The target is prefoldin subunit 3.

Target sequence: MKQPGNETADIVLKKLDEQYQKYKFMELNLAQKKRRLKGQIPEIKQTLEILKYMQKKKESTSSLETRFLLADNLYCKASVPPTDKVCLWLGANVMLEYDIDEAQALLEKNLSTATKNLDSLEEDLDFLRDQFTTTEVNMARVYNWDVKRRNKDDSTKTKA

Starting binder sequence: GESPEERLERIMRSIMYDIERGLFGPYANEENYEYLEIYIPVKSEAAPPGEQAYLVLRVPIIQ

Modelled complex:
Amino acid sequence: MKQPGNETADIVLKKLDEQYQKYKFMELNLAQKKRRLKGQIPEIKQTLEILKYMQKKKESTSSLETRFLLADNLYCKASVPPTDKVCLWLGANVMLEYDIDEAQALLEKNLSTATKNLDSLEEDLDFLRDQFTTTEVNMARVYNWDVKRRNKDDSTKTKA
Amino acid sequence: GESPEERLERIMRSIMYDIERGLFGPYANEENYEYLEIYIPVKSEAAPPGEQAYLVLRVPIIQ
Repeated sequence: MKQPGNETADIVLKKLDEQYQKYKFMELNLAQKKRRLKGQIPEIKQTLEILKYMQKKKESTSSLETRFLLADNLYCKASVPPTDKVCLWLGANVMLEYDIDEAQALLEKNLSTATKNLDSLEEDLDFLRDQFTTTEVNMARVYNWDVKRRNKDDSTKTKA
Repeated sequence: GESPEERLERIMRSIMYDIERGLFGPYANEENYEYLEIYIPVKSEAAPPGEQAYLVLRVPIIQ
């Protein structure tokens, strides 16, 4: 059996390591959420820009030409006439017609929520990184304390 | 505000909630992602006569 000081340091280091692994788990999950959210925000912005452009052009007689994908490597041209309505598919076989302004307002709220969530997420990530940095420092302190204690004990063993 | 311990508990609960919804973690599935589909009426040669063609924009929904 090891000396009591070694067993005490081993117990403390194990607890600190468990705490460190918990913080690392939390950080990895929030970092994954951050990456997903950072990918989603440009998609929302791009859709908003398309809707804003359509709203601006609804008083025009000119159509907007675009391409859409039918199948792998097969595209068709589409002519988008000036329009003030879109349909939203909500899943579960629900489709509702909206004015473009209403669709814009919904997406603007969606973007605002995404931006706010990203800011909050970054603050929580900074907090977690501080927490596991502190845990790492404390692990080093306990380890160094135990090394110094063992060296003193070994010294006293050789005197007899 | 929040103590450091309260903040850690809140963050962990948020993570576990997202995992339970299947958005993150080992059981994550893209079918659990929420999207809004916006259908824009268009004229296209791909549509049969008398049928309305749509351009579809697929955009993430943020909780």

All structures and outcomes described here are computed predictions, and none comes from an experiment.

## Step 1: R7G+V59L

The starting binder is the first reference, the running best against which swaps are judged. Its R7, in the first helix, contacts target E123, D124 and F127, while V59, in the second strand, meets target I44, T47 and L107. What does R7G+V59L do?

Predicted binding is weaker, and both swaps are dropped. G7 only grazes F127, and L59 trades T47 for target L106 and N110. Glycine may loosen the helix, or leucine may fit poorly; the two effects cannot be separated.

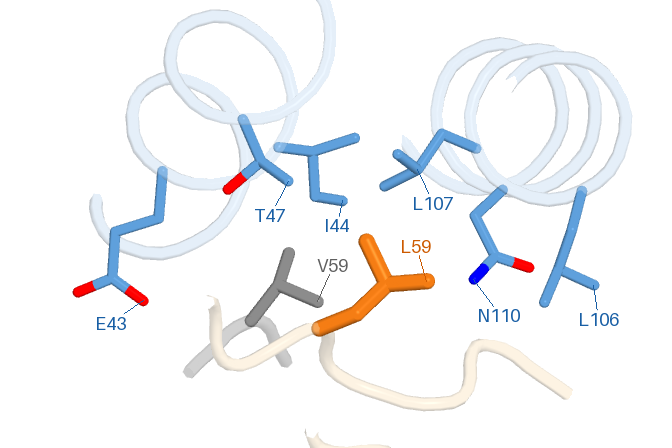
V59L near target I44, T47, L106, L107 and N110, with the old side chain gray, the new one orange and the target's residues blue. Only one of the repeated predictions is pictured each time, with dashes for its possible hydrogen bonds; the text goes by what most predictions agree on, which may be fewer bonds.

## Step 2: R7H

Binder R7 forms a salt bridge with target D124, hydrogen-bonds to the backbone of E123 and leans on F127. How does R7H fare?

Predicted binding is about the same, so the reference stands. H7 hydrogen-bonds to D124 and stays against F127, which suggests that arginine's reach is unnecessary.

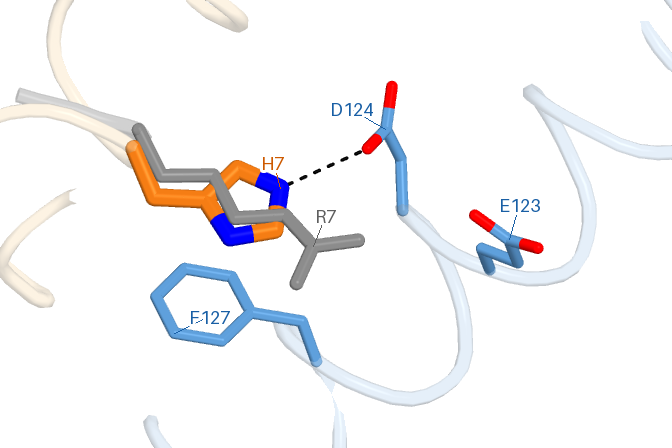
R7H beside target E123, D124 and F127.

## Step 3: Y39R+K43E

In the binder's first strand, Y39 pairs its backbone with target C87 and touches M95. Its loop residue K43 pairs likewise with target S79. What follows from Y39R+K43E?

The predicted effect is neutral, and neither swap is kept. The R39 side chain lies against target W89 instead of C87 and M95. Both backbone pairings survive, probably explaining why the altered charges are tolerated.

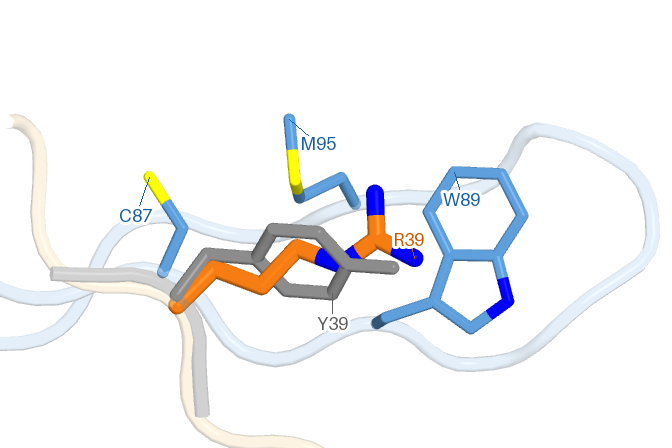
Y39R with target C87, W89 and M95.

## Step 4: R7K

R7K keeps the binder's positive charge where arginine meets target E123, D124 and F127. Does the kind of charged group matter?

The design is predicted to bind about as well, and R7 stays. Lysine retains only the F127 contact, so the salt bridge and hydrogen bond appear to add little.

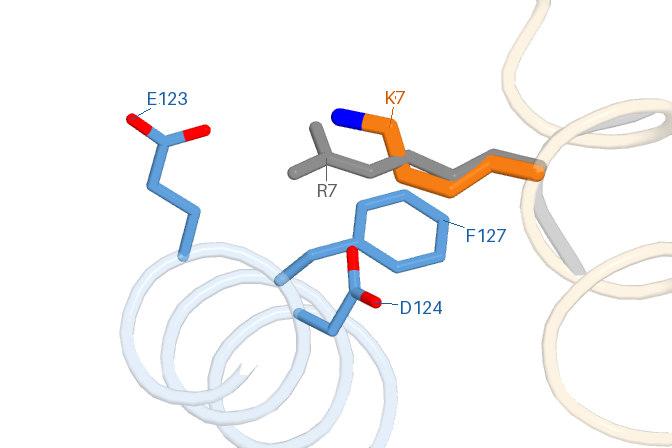
R7K next to target E123, D124 and F127.

## Step 5: L8M+P60T

The binder's helical L8 sits among target Y23, M26 and F127. Its P60, in the second strand, touches target Q40 and E43 and makes a backbone hydrogen bond to N110. Where does L8M+P60T lead?

Predicted binding hardly moves, leaving the reference in place. M8 reaches additionally to target L128 and Q131, and the T60 backbone bonds to Q40 and E43, but binder I62 loses its contact with target I44 and its bond to N110. Gains and losses may cancel.

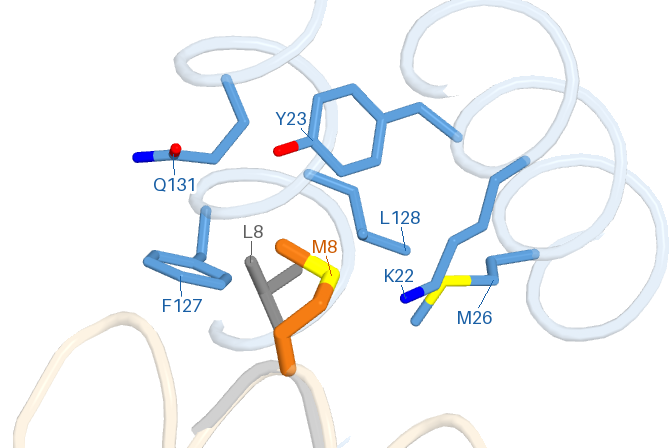
L8M among target Y23, M26, F127, L128 and Q131.

## Step 6: I19K

Binder I19, in the first helix, only brushes target F25 and N29. What happens when I19K puts a charge there?

The swap is computed to be neutral and is set aside. Lysine is just as peripheral, so its charge can probably remain in water.

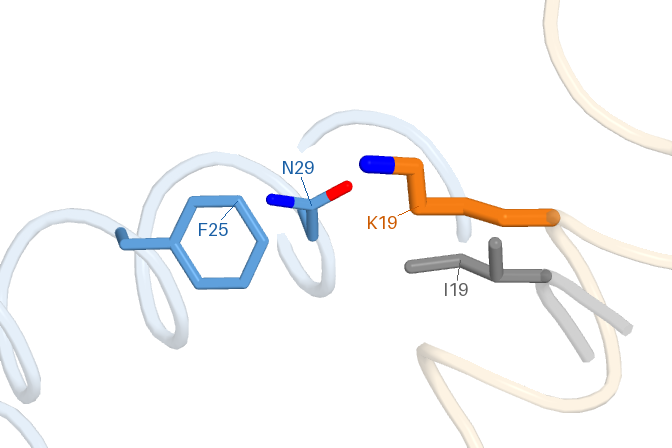
I19K near target F25 and N29.

## Step 7: L57V

From the binder's second strand, L57 rests against target T47 and I50. What is the effect of shortening it with L57V?

Predicted binding stays level, and L57 remains. Valine keeps T47 but lets go of I50. That contact may be minor, or valine's preference for strands may compensate.

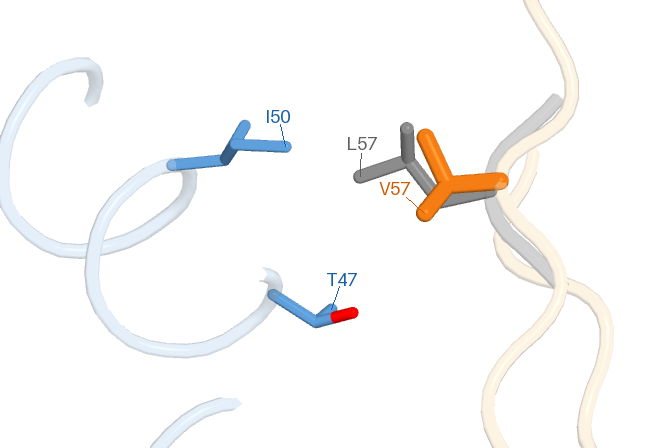
L57V with target T47 and I50.

## Step 8: R10L

The binder's helical R10 also forms a salt bridge with target D124. How does the uncharged R10L compare?

There is no clear change in predicted binding, and the swap is left behind. L10 makes no lasting contact with the target. An exposed salt bridge often gains little over interactions with water, which may be the case here.

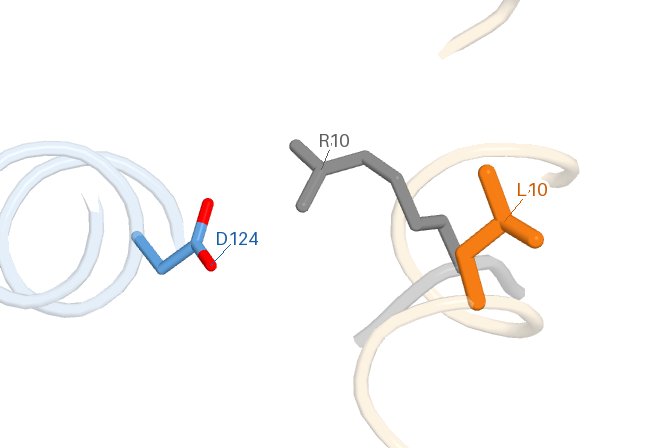
R10L and target D124.

## Step 9: R58P

Binder R58 lies in the second strand without a stable partner on the target. What does R58P, which constrains the backbone, bring?

The variant is predicted to bind much like the reference, which is retained. P58 just skims target T47, and the contact with target I44 passes from binder V59 to P60. Proline often disrupts strands, but this site seems to accommodate it.

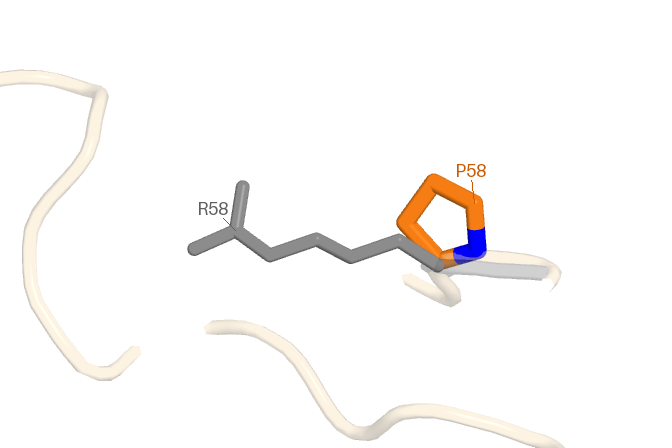
R58P, with no target residue close enough to be drawn.

## Step 10: L36Q

L36, in the binder's first strand, lies against target L88. How does the polar replacement L36Q do?

Predicted binding is stronger, and this design becomes the reference. Q36 still touches L88 and adds a hydrogen bond to the backbone of target W89. Its methylene groups likely preserve the nonpolar contact while its amide reinforces the neighboring strand pairing.

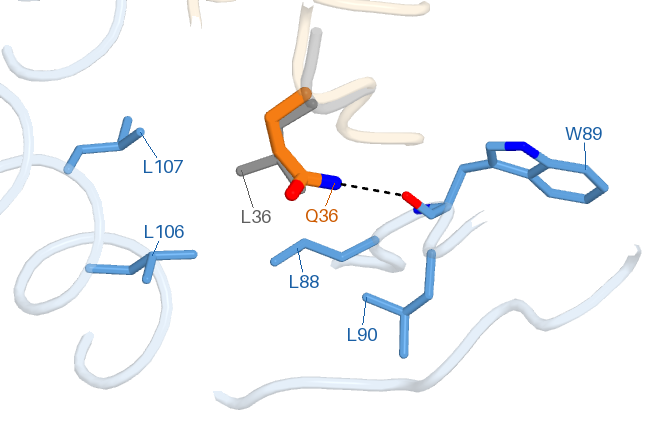
L36Q among target L88, W89, L90, L106 and L107.

## Step 11: I38N+Y39F

Along the same binder strand, I38 nestles against target V86 and L88, while Y39 pairs with target C87 and now touches W89 and M95. What comes of I38N+Y39F?

The design is predicted to bind far worse and is discarded. N38 makes only glancing contacts, and binder Q36 loses its hydrogen bond, although F39 keeps the C87 pairing and M95 contact. A polar amide at a hydrophobic site is the likelier cause, but neither swap is tested alone.

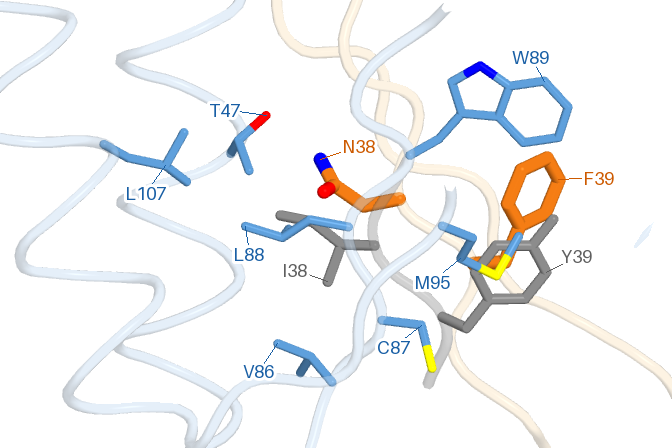
I38N+Y39F with target V86, C87, L88, W89 and M95.

## Step 12: K43Q

Binder K43 holds target S79 through a hydrogen bond between backbones. Does removing its charge with K43Q make a difference?

Predicted binding is essentially unchanged, so K43 stays. Glutamine makes the same bond, as glutamate does in step 3, suggesting that this loop position works mainly through its backbone.

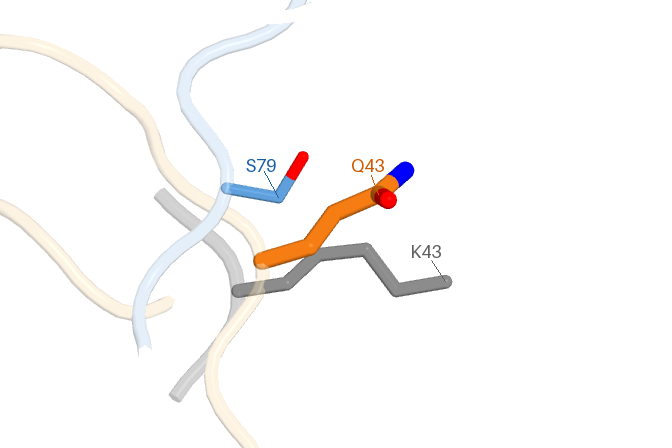
K43Q beside target S79.

## Step 13: R7M

R7M replaces the binder's arginine, in contact with target E123, D124 and F127, with a flexible nonpolar chain. What is the result?

The predicted effect is negligible, and the reference holds. M7 touches only F127, while binder S14 gains a hydrogen bond to target K33. Histidine, lysine and methionine all keep the F127 contact, so covering that ring may matter more than charge.

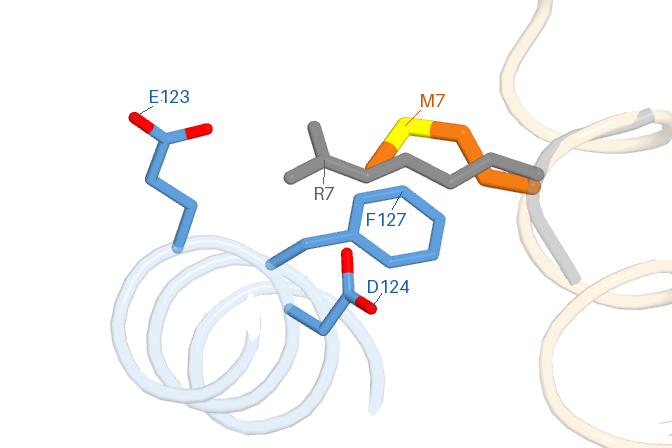
R7M alongside target E123, D124 and F127.

## Step 14: S14W+I40L

The binder's helical S14 lightly contacts target K33, and its strand residue I40 meets target M54. How does S14W+I40L turn out?

The pair is computed to be neutral and is not adopted. W14 lies along K33 and L40 adds target V86, but binder P60 and I62 lose their hydrogen bonds to target N110. Those losses may offset the added surface.

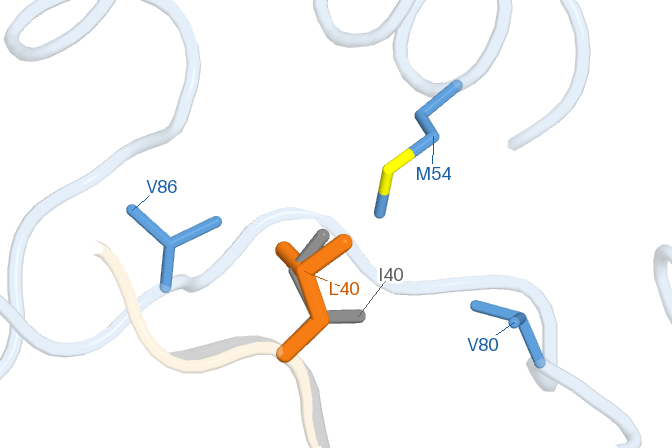
I40L near target M54, V80 and V86.

## Step 15: P4D+V59T

Binder P4, near the start of the first helix, touches target F127, and binder V59 meets target I44, T47 and L107. What happens when P4D+V59T makes both polar?

The predicted effect is positive, and both swaps enter the reference. D4 stays against F127, while T59 hydrogen-bonds to T47, and binder I38 and P60 pick up L107 and I44 respectively. Threonine offers valine's shape with a hydroxyl, and aspartate often stabilizes the start of a helix, so either could be responsible.

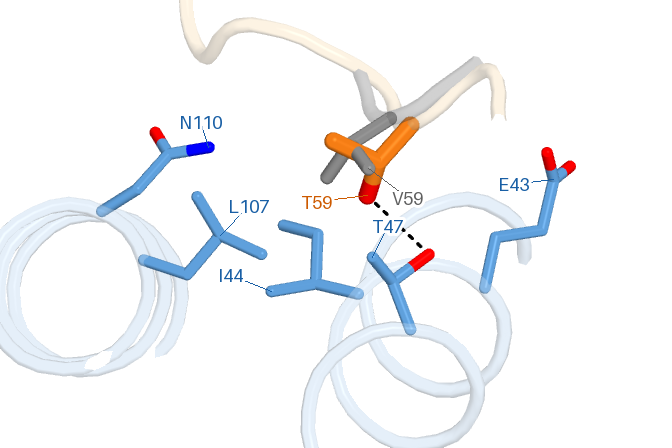
V59T among target E43, I44, T47, L107 and N110.

## Step 16: Q36H+Y39R

Binder Q36 touches target L88 and bonds to the W89 backbone, while binder Y39 lies against target C87 and M95. How does Q36H+Y39R compare?

The combination is computed to be unfavorable and is dropped. H36 adds target L106 but lacks the hydrogen bond, R39 touches W89 and M95, and binder I38 loses L88. Since Y39R belongs to a neutral pair in step 3, suspicion falls on Q36H, without proof.

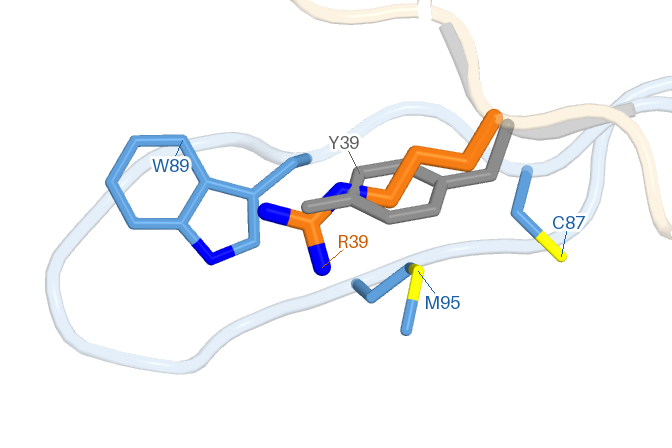
Y39R next to target C87, W89 and M95.

## Step 17: F24I

In the current reference, the loop residue F24 rests on target Q32 alone. What does trading its ring for a branched chain, F24I, do?

The design is predicted to bind better and becomes the reference. I24 contacts target N29, Q32 and K33, the backbone of binder G25 bonds to Q32, and binder M16 meets target F25. The smaller side chain may let the loop settle more closely against the target helix.

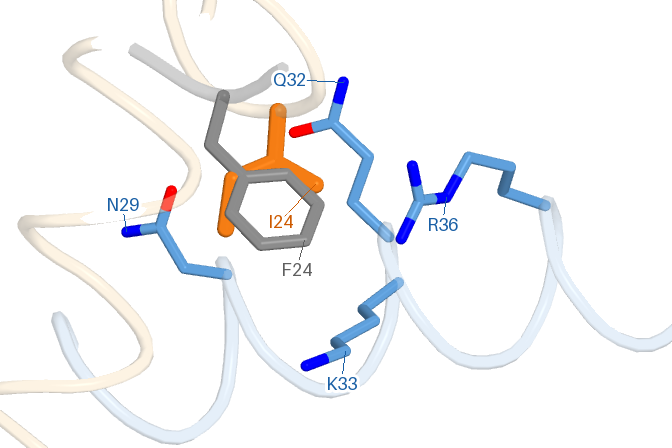
F24I with target N29, Q32, K33 and R36.

## Step 18: I40D+I62T

Binder I40 touches target M54. Near the binder's end, I62 sits among target L37, Q40, I44, T113 and A114, its backbone bonded to N110. What follows from I40D+I62T?

Predicted binding is much weaker, and both isoleucines stay. Neither new residue holds a stable contact, and the binder sits differently on the target. Charged or polar groups probably suit these largely nonpolar sites poorly, though each swap's share is unknown.

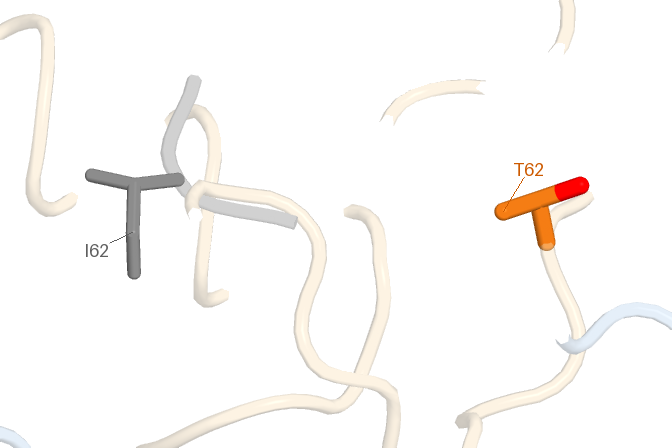
I62T, with the old binder laid onto the new pose and no target residue close enough to be drawn.

## Step 19: M12V

The binder's helical M12 spans target K22, F25 and M26. How does the shorter side chain of M12V fare?

Predicted binding is similar, and M12 is retained. Valine reaches only M26, and binder M16 loses target F25. The contacts do not explain why these losses cost so little.

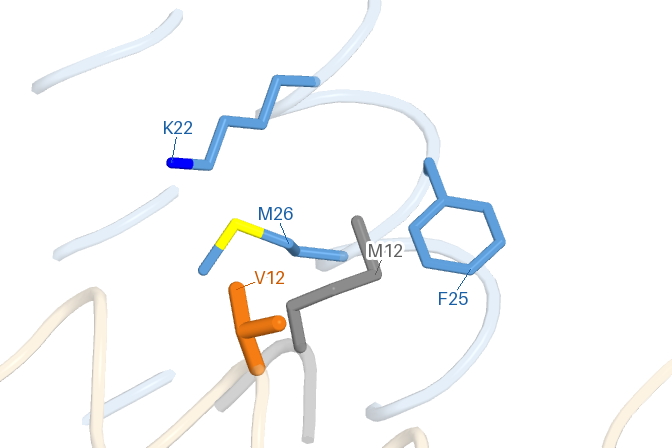
M12V near target K22, F25 and M26.

## What the predictions favor

The best design carries P4D+F24I+L36Q+V59T and is predicted to bind far better than the start, with a confidently modelled interface.

Final binder sequence: GESDEERLERIMRSIMYDIERGLIGPYANEENYEYQEIYIPVKSEAAPPGEQAYLVLRTPIIQ

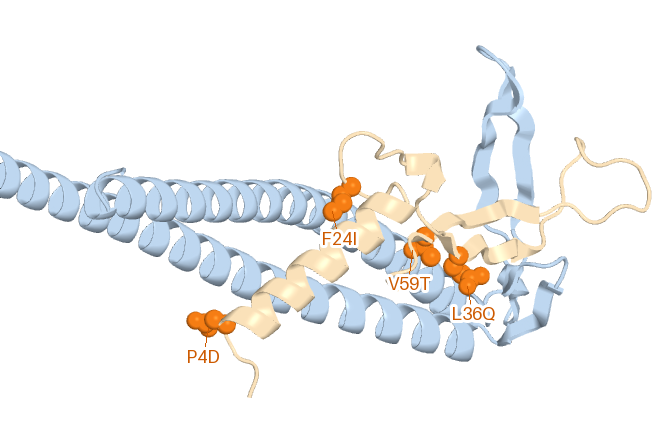
The final complex, with the target pale blue, the binder pale orange and the side chains that differ from the start as orange spheres.

The predictions favor a binder helix whose nonpolar L8, I11 and I15 cover the target surface around M26, L30 and F127, and a strand whose residues 37 and 39 pair with the backbone of target W89 and C87. Hydrophobic side chains appear preferred at binder 38, 40 and 62, facing target L88, M54 and I44 respectively, although that evidence comes from paired swaps.

Single swaps support glutamine at binder 36, which bonds to the target backbone, and a compact, branched isoleucine at 24. Aspartate at 4 and threonine at 59 are favored together. Binder positions 7, 10, 12, 19, 43, 57 and 58 tolerate the single swaps tried, and the salt bridges from 7 and 10 each seem dispensable.

The predictions argue against combinations that put polar residues at binder 38 or at 40 and 62, that remove the hydrogen bond from 36, or that join glycine at 7 with leucine at 59. Polarity seems most useful where it finds a hydrogen-bond partner and the surrounding hydrophobic surface stays covered.